Tuning an antibody Fv against the RNase III domain of Nitrosomonas europaea

The target is the RNase III domain of Ribonuclease 3 from Nitrosomonas europaea. The site is mostly helical, with leucines and phenylalanines set among polar and positively charged side chains.

Target sequence: YAVFLQKLGYTFKQPDLLREALTHRSLGFPNNERFEFLGDSVLNCAVSTLLFKRFPSLPEGDLTRLRANFVNQQALHRLASALGIGELILLGEGERKSGGHHRPSILANAVEAIIGAIYLESG

Starting Fv: VH: QVQLVQSGAEVKKPGASVKVSCKAFGYTFTDYNIHWVRQAPGQGLEWVGWIFPEAGITNYAQKFQGRVTMTRDTSISTAYMELSRLRSDDTAVYYCARSLLGPQALDIWGQGTMVTVSS VL: DIQMTQSPSSVSASVGDRVTIACRASESIFFLLNWYQQRPGKAPQLLIYAADNLESGVPSRFSGSGSGTDFTLTINSLQPEDFATYYCQQDDLFRLTFGGGTKLEIK

Predicted complex (target, then binder):
């Protein structure tokens, strides 16, 4: 966790939020699905804000297409890999044995869930 | 196999324009940015800009603003870079390279196109 | 606007040596730093992304470290094919900046 927290640049006051954000549904409830839901919205809002400011002359349709590519599964999976999330994610034993700790969708969703957890704690 | 294949070498006079092509193979062209990076003889790498092919959106380095135009034709998976008002210090190898939008590591590079500007 | 300072500009070393190349950013770039190898007459190739992640097919003798402003590339037990020029590169999510390069020469 220490190396991950250093790269993330955020320190949780409530460590259980981070643990839940790292818990895949294969371990049952609670898991990160609700955090993923929240984090998706927060991420899209943050990226929309950056694009709005950086490209003041682009029409809305172009901003929407850029945003979709900033936050797609491939981009989030690469971020998850850079943060080492595959080593931290909590999976049910069957899911881990089938390679879930490397699965792009699981890792991308965990990134969004962590963003949701940060938002719940800090706003 | 994933690769980028560039057009051949060009010799130009000062004041002319050059247009270099970069054709993508083996992946979905519209899912990745195409960057252009140049390298003058014996010198380091210099980023020129990128194009996002899906929408044709471009972002240029300040040094090239007003002289460079990046375009693409998605029907043939090809990106283009045109540099106008050439001068002798534009002599360089011009590379295309791809990245995801967001994390911009350049994982696949073209073979390079030599552009020579001389009188 | 982020400037990347790479040092040394060149280094002479022997096969089997351990070499360390440094890259410094003018402001924090977190872990958003990539390393490239360029052999003479060839296009650059990605070695390391996001400071410390080896690209697929890169030998394990290459490693990266660092975060914030200070980054290093380390080559353990140099091989003949490692004599090349190495570049660091950052992005600020919209623009790319390269370091000046480090030429690694046989002693």
């Amino acid at each position: 966790y220490a190396v991950f927290l250093q790269k993330l640049g955020y320190t949780f006051k409530q460590p259980d939020l981070l643990r839940e954000a790292l818990t895949h549904r294969s371990l049952g409830f609670p898991n990160n699905e609700r955090f993923e839901f929240l984090g998706d919205s927060v991420l899209n809002c943050a990226v929309s804000t950056l694009l709005f400011k950086r490209f003041p002359s682009l029409p809305e349709g172009d901003l929407t297409r850029l945003r979709a590519n900033f936050v797609n599964q491939q981009a989030l999976h690469r971020l998850a890999s850079a943060l080492g999330i595959g080593e931290l994610i909590l999976l049910g034993e069957g899911e881990r044995k089938s390679g879930g700790h490397h699965r792009p969708s699981i890792l991308a969703n965990a990134v969004e869930a962590i963003i949701g957890a940060i938002y719940l704690e800090s706003g | 196999q994933v690769q980028l294949v560039q057009s051949g070498a060009e010799v130009k006079k000062p004041g002319a324009s050059v247009k270099v092509s970069c054709k993508a193979f083996g992946y979905t062209f519209t899912d990745y940015n195409i960057h252009w990076v140049r390298q003058a003889p014996g010198q380091g790498l210099e980023w020129v800009g990128w194009i996002f092919p899906e929408a044709g959106i471009t972002n240029y380095a300040q040094k090239f603003q007003g002289r460079v135009t990046m375009t693409r034709d998605t029907s043939i998976s090809t990106a283009y870079m045109e540099l106008s008002r050439l001068r002798s210090d534009d002599t360089a190898v011009y590379y295309c390279a791809r990245s995801l939008l967001g994390p911009q590591a350049l994982d696949i590079w073209g073979q390079g196109t030599m552009v020579t500007v001389s009188s | 606007d982020i400037q990347m300072t790479q040092s040394p500009s060149s280094v002479s070393a022997s096969v089997g040596d351990r070499v360390t190349i440094a890259c410094r950013a003018s402001e924090s770039i977190f872990f958003l730093l990539n390393w490239y190898q360029q052999r003479p007459g060839k296009a650059p190739q990605l070695l390391i992304y996001a400071a410390d992640n080896l690209e697929s097919g890169v030998p394990s003798r290459f490693s990266g470290s660092g975060s914030g402003t200070d980054f290093t590339l380390t080559i353990n037990s140099l091989q003949p094919e490692d004599f090349a020029t190495y570049y660091c590169q950052q992005d600020d999510l919209f623009r790319l900046t390269f370091g000046g390069g480090t030429k690694l020469e046989i002693k």

All structures and effects described here come from computational prediction, and none is measured. Numbering runs sequentially along each chain, and binder residues are labelled heavy-chain or light-chain. Each step builds on the current lead, initially the starting Fv.

Step 1 is heavy-chain E54W/L101V. The glutamate forms a salt bridge with target R65, and the leucine rests against target L66, N69 and F70. Calculations indicate that the pair disfavors complex formation, so it is dropped. Both new side chains keep the same partners, but tryptophan cannot form the salt bridge, and heavy-chain I57 loses target D62 and L66. These losses may contribute, though neither swap is tested alone.

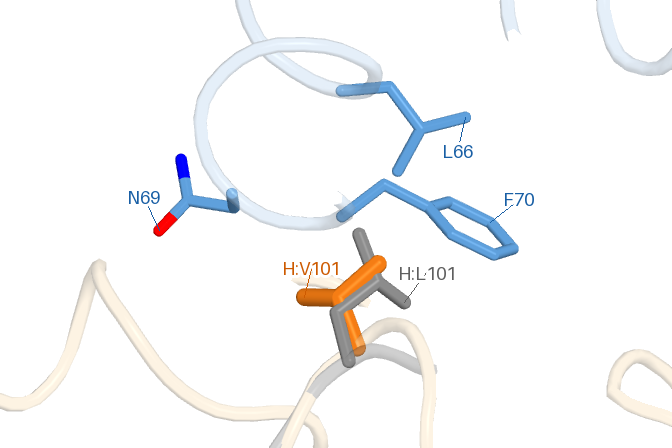
Heavy-chain L101V beside target L66, N69 and F70, with the old side chain gray, the new one orange and target residues blue. Here and below, any dashes link polar atoms that lie close in one sampled model; only those that persist from model to model count as bonds in the text.

Step 2 is heavy-chain G102M, at a glycine that only grazes target F70. Introduced into the binder, it leaves predicted affinity about the same and is not kept. Methionine settles against target F70, but light-chain contacts with target A82 disappear, possibly cancelling the benefit.

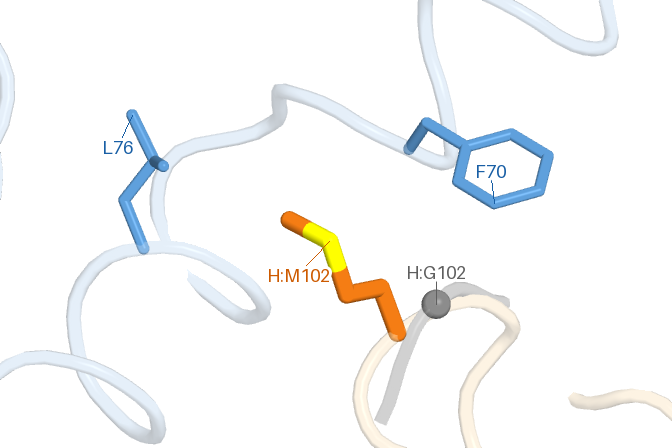
Heavy-chain G102M with target F70 and L76.

Step 3 combines heavy-chain E54D with light-chain F31Y/A50L/N53T. On the target, the glutamate pairs with R65, the phenylalanine covers K7, L79, A82 and L83, the alanine meets A82, and the asparagine skims K7, S81 and A82. Predicted affinity is neither gained nor lost, and the current lead stays. Aspartate preserves the salt bridge and threonine sits against target S81 and A82, while tyrosine retains only target K7, suggesting an even trade.

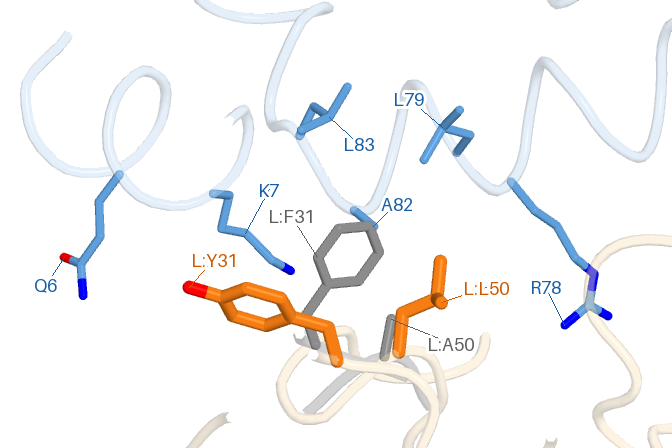
Light-chain F31Y/A50L with target Q6, K7, R78, L79, A82 and L83.

Step 4 is light-chain F31W, enlarging the ring that lies on target K7, L79, A82 and L83. The modelled binder may well hold the target just as before, and the swap is set aside. Tryptophan keeps target K7 and L79 and hydrogen-bonds to the lysine's backbone, so a larger aromatic seems tolerated.

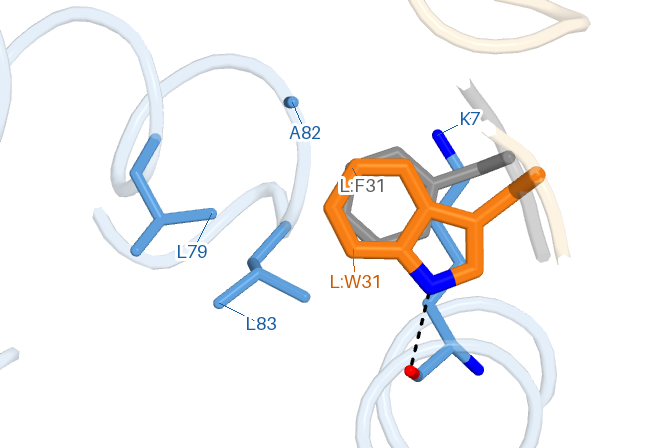
Light-chain F31W with target K7, L79, A82 and L83.

Step 5 is heavy-chain N59H/D107Q. The asparagine hydrogen-bonds to target R54, and the aspartate hardly reaches target R78. With both swaps in place, predicted binding falls, so neither stays. Histidine keeps the hydrogen bond and glutamine remains peripheral, but heavy-chain L100 and L101 lose contacts. Removing a negative charge near an arginine may also cost something.

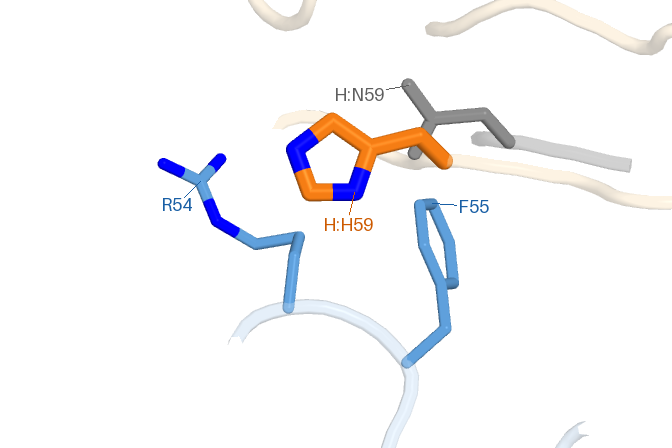
Heavy-chain N59H with target R54 and F55.

Step 6 is heavy-chain W50L/G102F. The tryptophan leans on target F55, and the glycine brushes target F70. In this variant the computed interaction is weakened, and the current lead stands. Phenylalanine reaches target L79, but leucine finds no stable partner. Losing the broad tryptophan ring is a plausible cause, though the swaps cannot be separated.

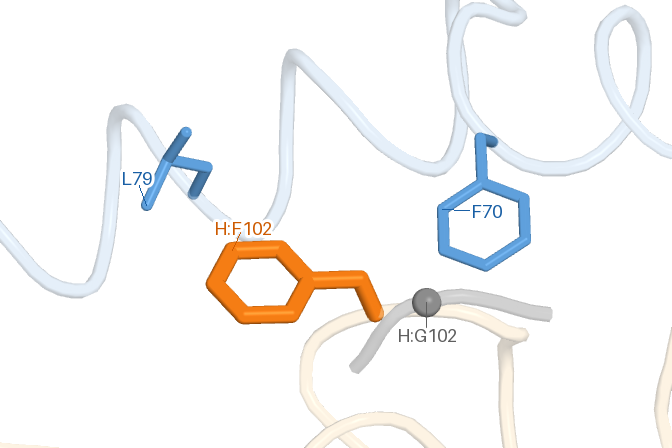
Heavy-chain G102F with target F70 and L79.

Step 7 pairs heavy-chain G102L, at the edge of target F70, with light-chain F31E, replacing the ring on target K7, L79, A82 and L83. Calculations indicate that this strongly disfavors complex formation, and it is discarded. No reliable bound arrangement emerges, so there are no new contacts to inspect. A carboxylate on a largely nonpolar patch could be costly because it must shed water, but the leucine may share the blame.

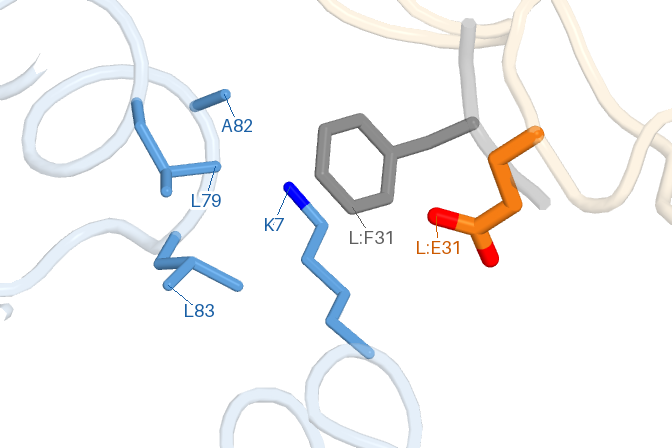
Light-chain F31E with target K7, L79, A82 and L83.

Step 8 is heavy-chain I57M, where isoleucine nestles against target L58, D62 and L66. Introduced alone, it severely compromises predicted affinity and is rejected. The complex cannot be modelled with confidence, so contacts offer no explanation. Perhaps this spot needs the compact, branched shape of isoleucine, which flexible methionine lacks despite being similarly nonpolar.

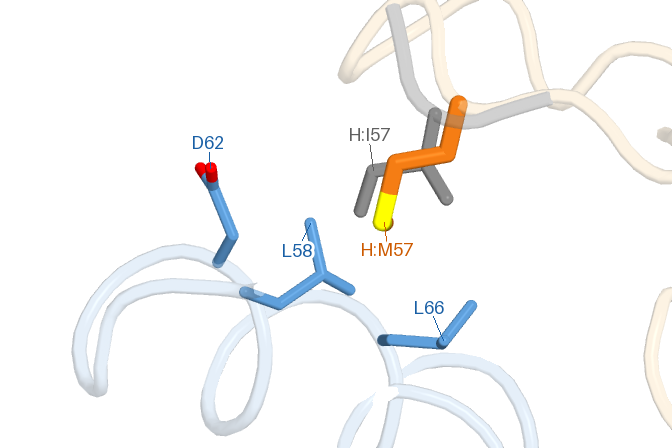
Heavy-chain I57M with target L58, D62 and L66.

Step 9 is heavy-chain Y32Q, at a tyrosine that hydrogen-bonds to target Q74. The result is no clear gain or loss of predicted affinity, and tyrosine stays. Glutamine makes no lasting contact, while heavy-chain L101 shifts toward target Q74 and A75. The hydrogen bond appears dispensable.

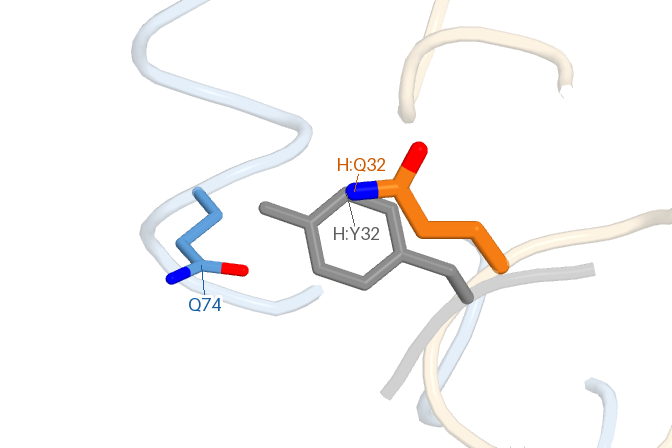
Heavy-chain Y32Q with target Q74.

Step 10 is light-chain F31V/A50H. Both original residues touch target A82, and the phenylalanine also spans target K7, L79 and L83. By prediction, the binder may well bind less avidly, so the pair is dropped. Histidine meets target R78 and A82, valine keeps only target K7, and several heavy-chain contacts vanish. Tyrosine lost the same target partners in step 3 without a net penalty, so the histidine or the wider rearrangement may matter.

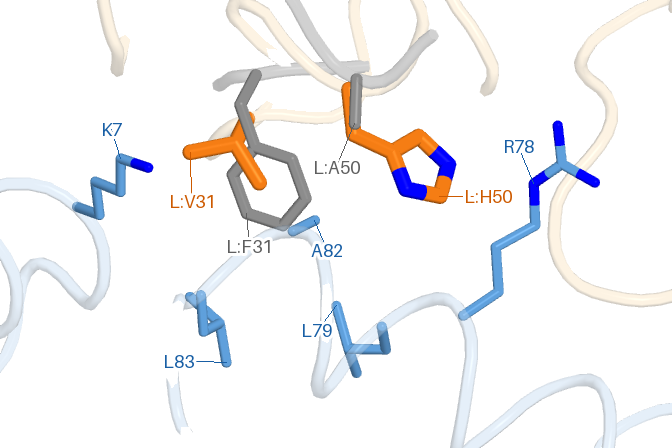
Light-chain F31V/A50H with target K7, R78, L79, A82 and L83.

Step 11 is light-chain R95W, at an arginine close to the likewise positive target R54. With it in place, predicted binding rises slightly, and this becomes the current lead. Tryptophan lies against target R54, probably exchanging repulsion for useful contact, although heavy-chain E54 loses its salt bridge to target R65.

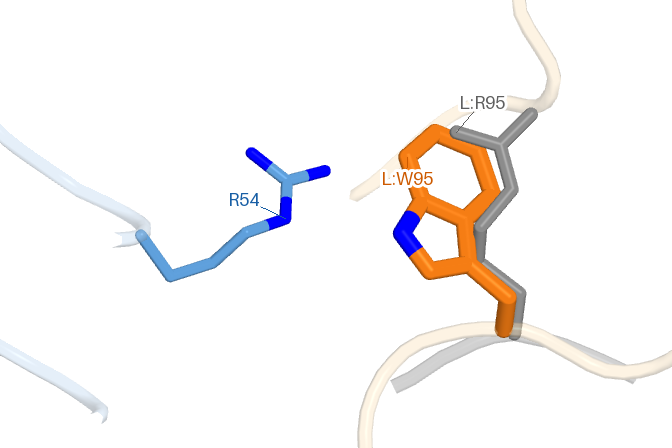
Light-chain R95W with target R54.

Step 12 combines heavy-chain A105D with the reversal light-chain W95R. The alanine scarcely reaches target R78, and the tryptophan rests on target R54. In this variant the computed interaction is strengthened, and it becomes the current lead. Aspartate forms a salt bridge with target R78, while the restored arginine again sits near target R54. Only heavy-chain A105D now differs from the starting Fv, so it earns the credit for the gain over that design, probably through the new charge pair.

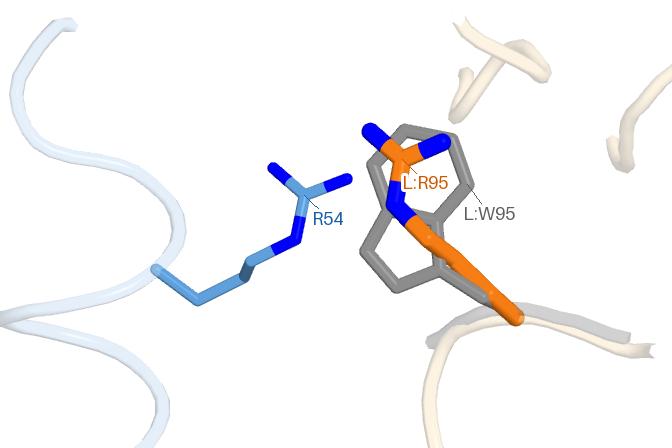
Light-chain W95R with target R54.

Step 13 joins heavy-chain N33L/E54D with light-chain F30R/L93F. The glutamate now hydrogen-bonds to target N69, the leucine grazes target F70, and the other two have no consistent partner. Calculations indicate that the set favors complex formation, and all four swaps carry forward. The new phenylalanine fits against target L50, L51, F55 and F70, and the aspartate has a backbone hydrogen bond with target R65. The new arginine only skims target K7 and L8, and the new leucine has no stable contact. Filling the nonpolar patch is the likeliest explanation, though no swap is isolated.

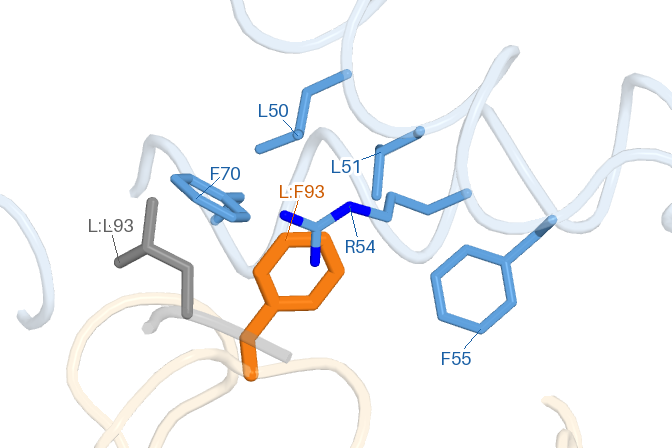
Light-chain L93F with target L50, L51, R54, F55 and F70.

Step 14 joins heavy-chain F52L/D54Q with light-chain F93Y/F94Y. The heavy-chain pair contacts target R65, L66 and N69, and the light-chain rings cover target L50, L51, R54, F55 and F70. Introduced together, these swaps compromise predicted affinity and are not kept. The heavy-chain pair now touches only target N69. Light-chain Y93 picks up target R54 but loses target L51 and F55, while light-chain Y94 keeps its partners. Reduced nonpolar coverage on both chains may account for the decline.

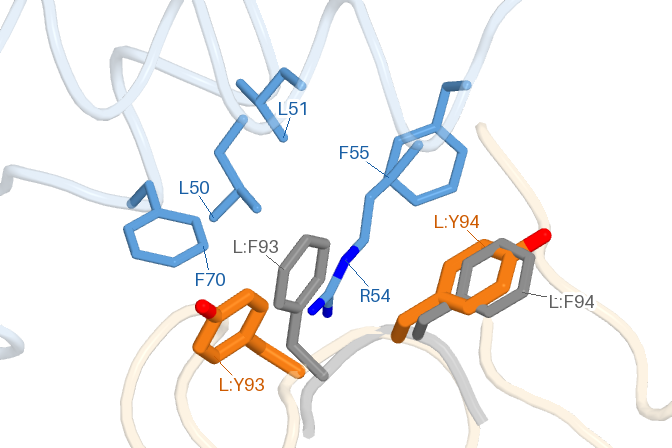
Light-chain F93Y/F94Y with target L50, L51, R54, F55 and F70.

The best design overall comes from step 13, carrying heavy-chain N33L/E54D/A105D and light-chain F30R/L93F. It is predicted to bind far better than the starting Fv, with a confidently modelled interface.

Final Fv: VH: QVQLVQSGAEVKKPGASVKVSCKAFGYTFTDYLIHWVRQAPGQGLEWVGWIFPDAGITNYAQKFQGRVTMTRDTSISTAYMELSRLRSDDTAVYYCARSLLGPQDLDIWGQGTMVTVSS VL: DIQMTQSPSSVSASVGDRVTIACRASESIRFLLNWYQQRPGKAPQLLIYAADNLESGVPSRFSGSGSGTDFTLTINSLQPEDFATYYCQQDDFFRLTFGGGTKLEIK

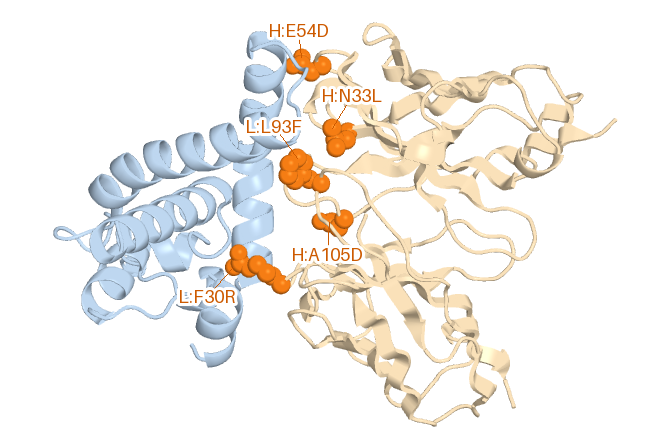
The whole final complex, with the target pale blue, the binder pale orange and side chains that differ from the start as orange spheres.

For this target, the predictions favor well-fitted nonpolar side chains flanked by acids. Aromatics at light-chain 93 and 94 and heavy-chain 50 cover the patch around target F55, while heavy-chain F52, I57 and L101 surround target L66. The acids meet the target's positive charges: heavy-chain D105 and light-chain E55 pair with target R78, light-chain D52 with target K7, and light-chain D92 with target R54.

The predictions also favor keeping an aromatic at light-chain 31, whereas heavy-chain 32 tolerates glutamine and extra bulk at heavy-chain 102 shows no benefit. They argue most clearly against methionine at heavy-chain 57. More tentatively, because the evidence comes from combined swaps, they argue against shrinking heavy-chain 50, 52 or 101, or placing a small or acidic residue at light-chain 31.